A nanobody against a DRBM domain-containing protein from Amanita muscaria

The target was a DRBM domain-containing protein from the mushroom Amanita muscaria, or possibly one domain of it: MSTVGQPPISTAAPKVLLNNRCKGRANIEYETSKRGLDHQPTYTCAVQINGTTWGTGSGASKKDAENAAAAAAVKHGDERGAFNAF

The site was the edge of a β-strand, with nearby loops and helices. The starting binder was a 120-residue nanobody: DVQLVESGGGLVQPGGSLRLSCAASGDVDSISEMGWYRQAPGKQRELVATITSGGSTNYADSVKGRFTISRDNAKNTVYLQMNSLRPEDTAVYYCNAKIRLSEWVSFKYWGQGTLVTVSS

Nothing was tested at the bench, and every structure and effect on binding was a computational prediction. Numbering is sequential along each chain and follows no antibody scheme.

The binder's third hypervariable loop, CDR3, lay alongside the target strand. Binder Trp104, Ser106, Lys108 and framework Trp110 made backbone hydrogen bonds with target Ile28, Tyr30 and Thr32, while the binder's N-terminus met target Lys62. Mutations below belong to the binder, in CDR3 unless noted, and the template means the best design so far.

1. The first round combined E103D and S106N. Glu103 grazed target Asn27, while Ser106 paired with the backbone of target Ile28 and Tyr30 and hydrogen-bonded to Glu29. With both in place, predicted binding was weaker than for the template. Asp103 still grazed Asn27 and Asn106 kept the pairing, but the Glu29 bond vanished, as did one from binder Gln3 to target Lys62. Asparagine may suit this strand position less well, though neither mutation was isolated.

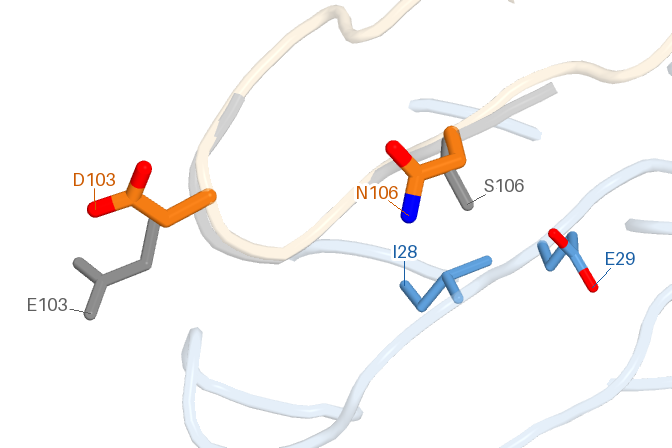
S106N and E103D with target Ile28 and Glu29, showing old side chains in gray, new ones in orange and target residues in blue. Dashes in these pictures mark polar contacts in a single prediction; the text follows the consensus of the predictions, so the two can differ.

2. S106Y and F107V replaced that serine and the phenylalanine resting against target Tyr30 and Glu66. Assuming the binder acquired both, the complex was expected to be far less stable. No reliable binding arrangement emerged, but valine plausibly covered too little of the surface the ring had occupied.

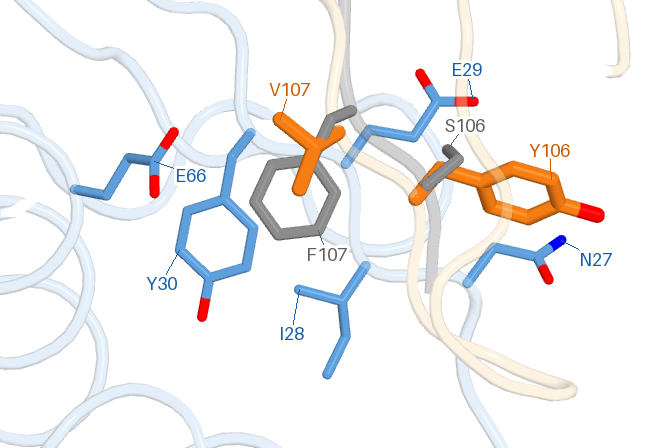
S106Y and F107V with target Asn27 to Tyr30 and Glu66.

3. W104E and F107K replaced the tryptophan lying on target Gly24, Ala26 and Asn27 and the ring on Tyr30 and Glu66. With these applied, modelled binding was greatly reduced. The binder could not be placed with confidence. Flexible, charged side chains probably substituted poorly for broad aromatic surfaces.

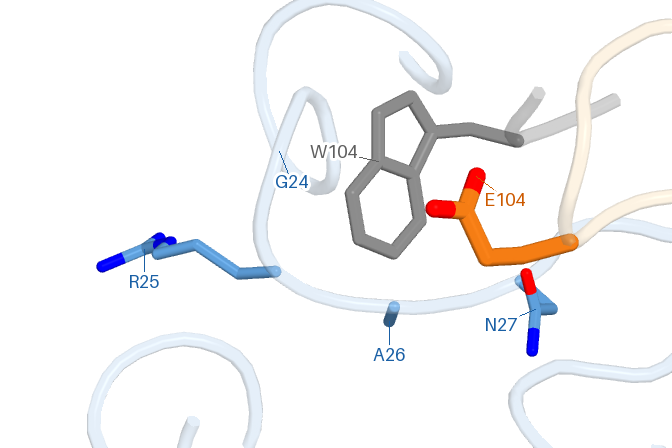
W104E, laid onto the template's pose, with target Gly24 to Asn27.

4. S106D and F107L altered the serine bonded to target Glu29 and the ring against Tyr30 and Glu66. This variant was predicted to bind far less tightly than the template. Its contacts remained uncertain, although aspartate may have repelled Glu29, and leucine lacks a flat face to offer Tyr30.

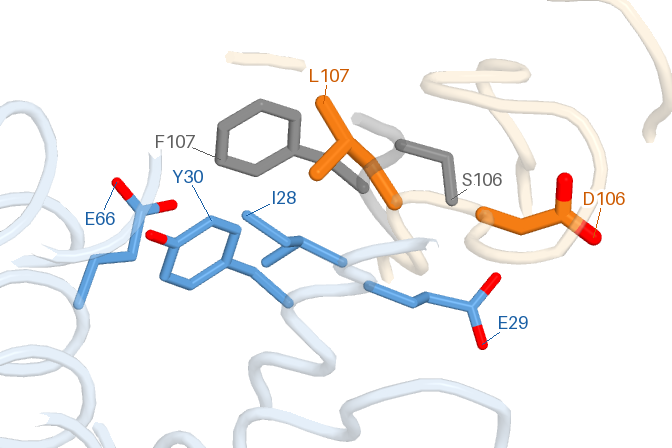
F107L and S106D, laid onto the template's pose, with target Ile28 to Tyr30 and Glu66.

5. E103R reversed the charge beside target Asn27, and F107Y added a hydroxyl to the ring on Tyr30 and Glu66. Under these mutations, predicted affinity moved upward, and the variant became the template. Tyr107 kept the packing and gained a hydrogen bond to target Lys15, while Arg103 only brushed Asn27 and binder Gln3 lost its bond to target Lys62. The hydroxyl reaching lysine's amino group was a likely contributor, but the charge reversal could also have helped.

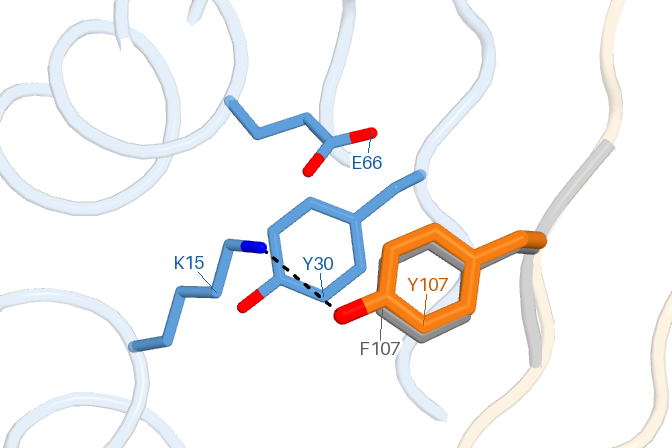
F107Y with target Lys15, Tyr30 and Glu66.

6. R103K and S106T exchanged the residues brushing target Asn27 and bonding to Glu29 for close relatives. Introduced into the template, they were roughly neutral for predicted binding and were not kept. The light Asn27 contact and backbone pairing survived, but the Glu29 bond went, along with contacts from binder Trp104 to target Arg25 and binder Tyr107 to target Lys15. Those interactions were apparently dispensable here, perhaps because threonine suits strands.

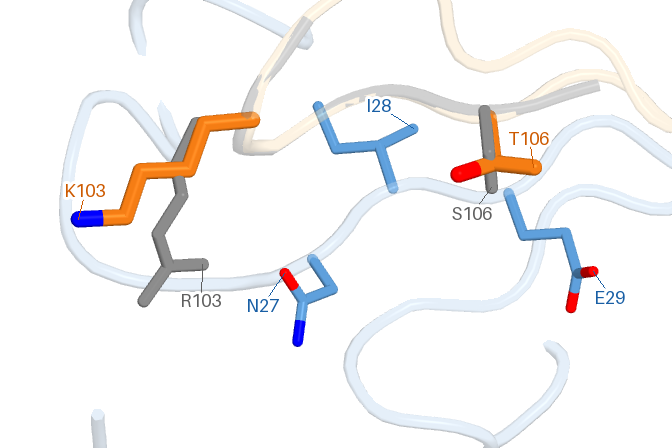
S106T and R103K with target Asn27 to Glu29.

7. S106Y and Y107L replaced the serine bonded to target Glu29 and the tyrosine touching Lys15, Tyr30 and Glu66. With both in place, computed binding was far weaker than for the template. No dependable pose was found. Added bulk at 106, the missing ring at 107, or both could have been responsible.

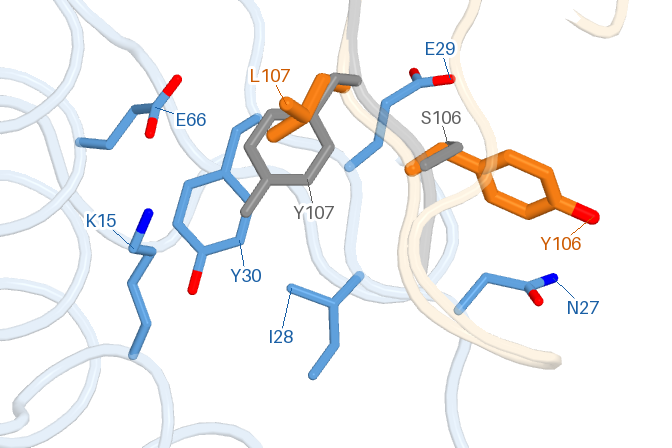
S106Y and Y107L with target Lys15, Asn27 to Tyr30 and Glu66.

8. W104Y, S106L, Y107W and Y109S came together. The first three positions had contacted the target's Gly24 to Asn27 loop, Glu29 and Tyr30, respectively, while Tyr109 lay against target Thr32 and Lys62 and hydrogen-bonded to Glu66. Assuming the binder acquired all four, a far less stable complex was predicted. Its geometry was unresolved, but resizing so many interface residues probably spoiled the fit.

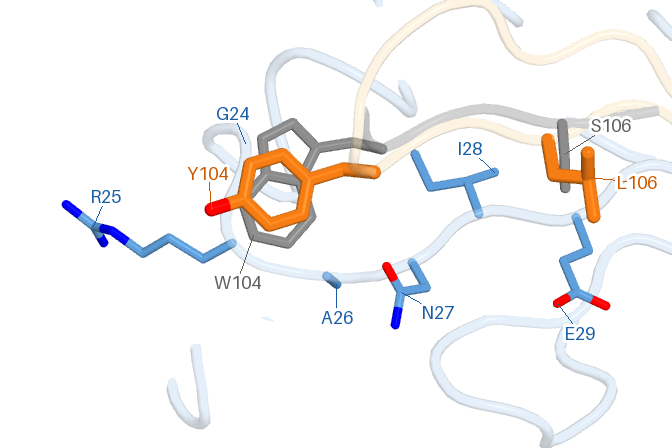
W104Y and S106L with target Gly24 to Glu29.

9. R103N, S106T and Y107R changed residues beside target Asn27, Glu29 and Tyr30, and K108Q removed a lysine that touched Glu31 and formed a salt bridge with Glu29. With these applied, predicted binding was sharply reduced. No trustworthy contacts were available. Losing the salt bridge and placing arginine near target Lys15 were both plausible costs.

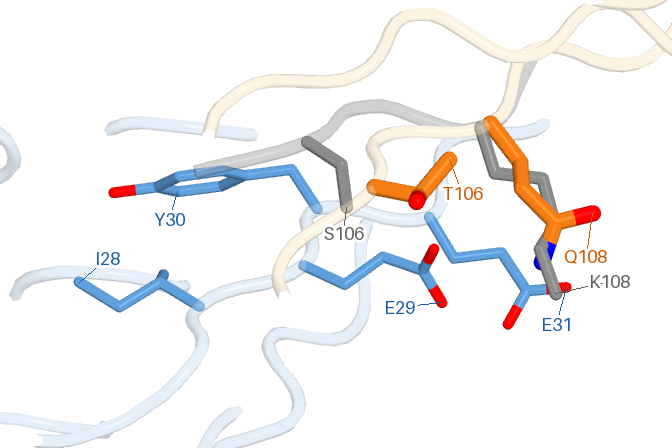
K108Q and S106T, laid onto the template's pose, with target Ile28 to Glu31.

10. R103K, S106H, Y107W and Y109G replaced residues whose target partners included Asn27, Glu29, Lys15 and Glu66, respectively. The variant was computed to bind far less tightly than the template. Lys103 still skimmed Asn27, and His106 kept only the backbone pairing. Trp107 lost Lys15 but lay against target Tyr30, Thr32 and Lys62, hydrogen-bonding to Thr32 and Glu66. Gly109 scarcely reached Thr32, and binder Trp104 lost target Arg25 and Ala26. The larger ring seemingly took over part of Tyr109's role without offsetting the losses.

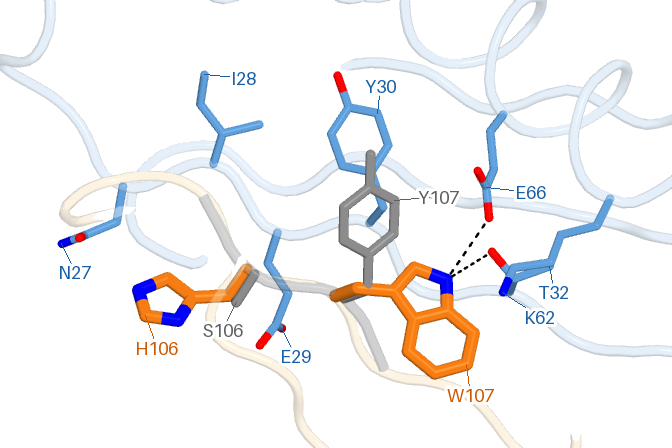
Y107W and S106H with target Asn27 to Tyr30, Thr32, Lys62 and Glu66.

11. S106N and Y107V removed the hydroxyls bonded to target Glu29 and Lys15, together with the ring on Tyr30 and Glu66. Under this pair, modelled affinity fell steeply. The binder's placement was uncertain, but valine was probably too short to span the target's strand and helices.

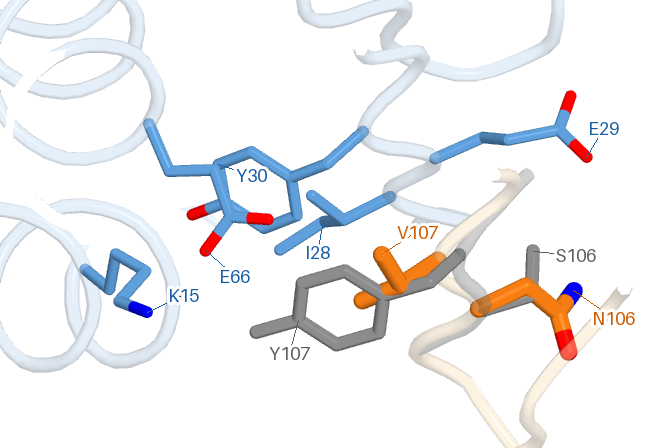
S106N and Y107V with target Lys15, Ile28 to Tyr30 and Glu66.

12. S106G removed the side chain bonded to target Glu29, and Y109H shrank the ring meeting Thr32, Lys62 and Glu66. Introduced together, they were a predicted setback for binding. Gly106 kept the backbone pairing, but His109 only skimmed the tyrosine's partners. Binder Trp104 loosened from the target loop and the bond to target Lys15 disappeared, although binder Arg100 gained a salt bridge with Glu29. Thinner packing and a more flexible strand were likely causes.

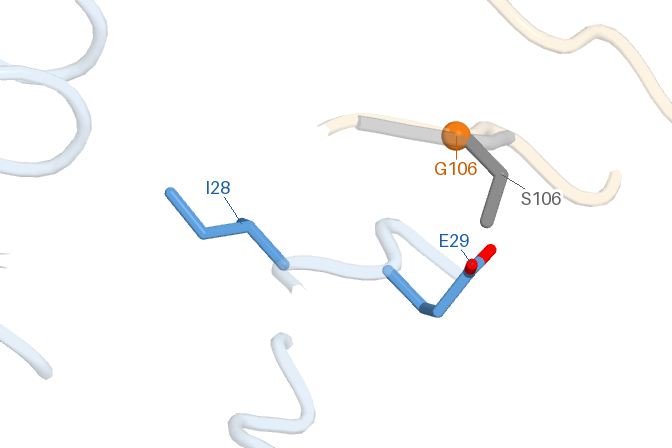
S106G with target Ile28 and Glu29.

13. T57I, in CDR2, and R100Q changed residues without lasting target contacts, while R103E changed the one brushing target Asn27 and V105I enlarged the valine against Ile28 and Tyr30. With these in place, predicted binding was about the same, and the template stayed. Ile105 additionally reached target Asn19, to no evident net benefit, and the others gained no contacts.

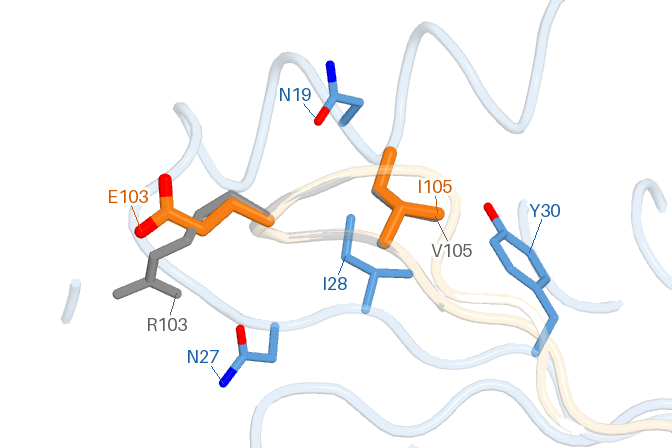
V105I and R103E with target Asn19, Asn27, Ile28 and Tyr30.

14. S106F and Y107L replaced the serine bonded to target Glu29 and the tyrosine meeting Lys15, Tyr30 and Glu66. Assuming the binder acquired both, the complex was expected to be much less stable. Phe106 kept the pairing and leaned on target Asn27, Leu107 still met Tyr30 and Glu66, and binder Lys98 gained a salt bridge with Glu29. Both hydroxyl bonds were gone, however, and binder Trp104 and Gln112 lost packing, suggesting a disturbed fit along the strand.

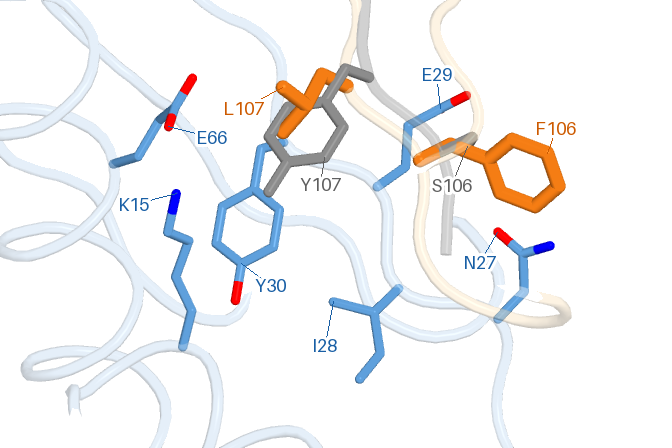
S106F and Y107L with target Lys15, Asn27 to Tyr30 and Glu66.

15. M34S in CDR1, S56R in CDR2 and R100Q altered residues with no persistent target contact, and V105I extended the valine on target Ile28 and Tyr30. With these applied, predicted binding was enhanced, and all four entered the template. Ile105 kept valine's partners, and the others still made no lasting contact. The contacts did not explain the gain, and R100Q and V105I had also appeared in the neutral round 13.

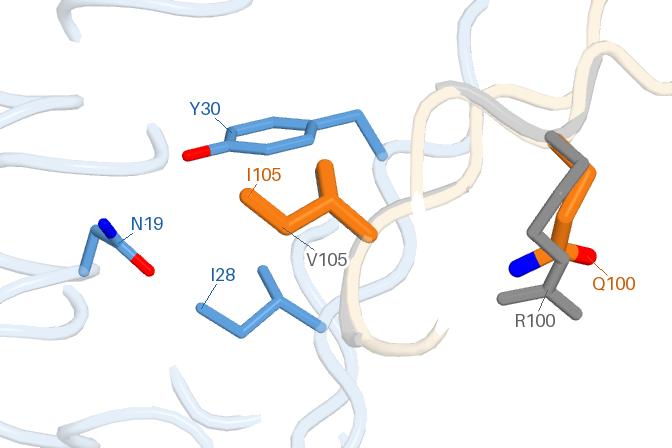
V105I and R100Q with target Asn19, Ile28 and Tyr30.

16. I105K, S106A, Y107R and Y109A replaced side chains whose target partners included Ile28, Glu29, Tyr30 and Thr32, respectively. This variant was predicted to bind far less tightly than the template. No convincing arrangement emerged. Stripping away nonpolar surface while adding positive charge near target Lys15 and Lys62 probably contributed.

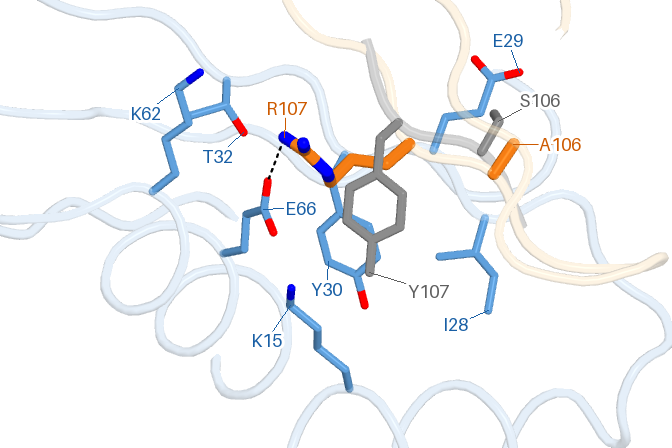
Y107R and S106A with target Lys15, Ile28 to Tyr30, Thr32, Lys62 and Glu66.

The best design came from round 15 and carried M34S, S56R, R100Q, E103R, V105I and F107Y. It was predicted to bind far better than the start, with a confidently modelled interface. Its sequence was: DVQLVESGGGLVQPGGSLRLSCAASGDVDSISESGWYRQAPGKQRELVATITSGGRTNYADSVKGRFTISRDNAKNTVYLQMNSLRPEDTAVYYCNAKIQLSRWISYKYWGQGTLVTVSS

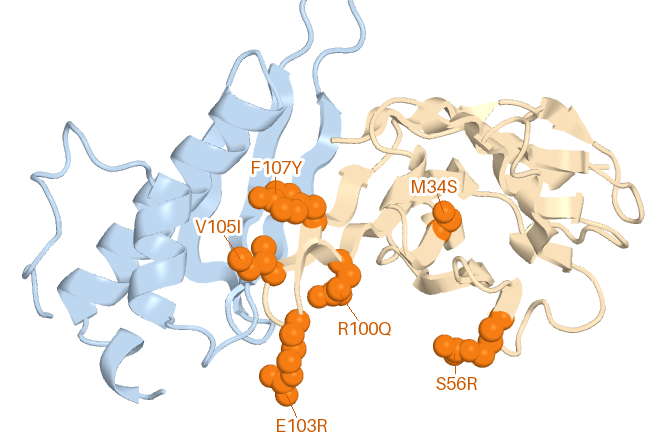
The final complex, with the target pale blue, the binder pale orange and side chains differing from the start as orange spheres.

The predictions favored a binder strand paired with target Ile28 to Thr32 and supported by aromatic side chains. Binder Trp104 covered the target's Gly24 to Asn27 loop, Tyr107 linked target Lys15, Tyr30 and Glu66, and Tyr109 met target Thr32, Lys62 and Glu66. Between them, the better designs had isoleucine or valine at 105, serine or threonine at 106, and Lys108 facing the acidic target Glu29 and Glu31, with binder Trp110 continuing the pairing. Position 103 accepted either charge.

The predictions disfavored bulky or acidic residues at 106, anything tried at 107 other than phenylalanine or tyrosine, smaller residues at 109, and replacement of Trp104. These mutations always came in combination, so their individual costs remained inferences.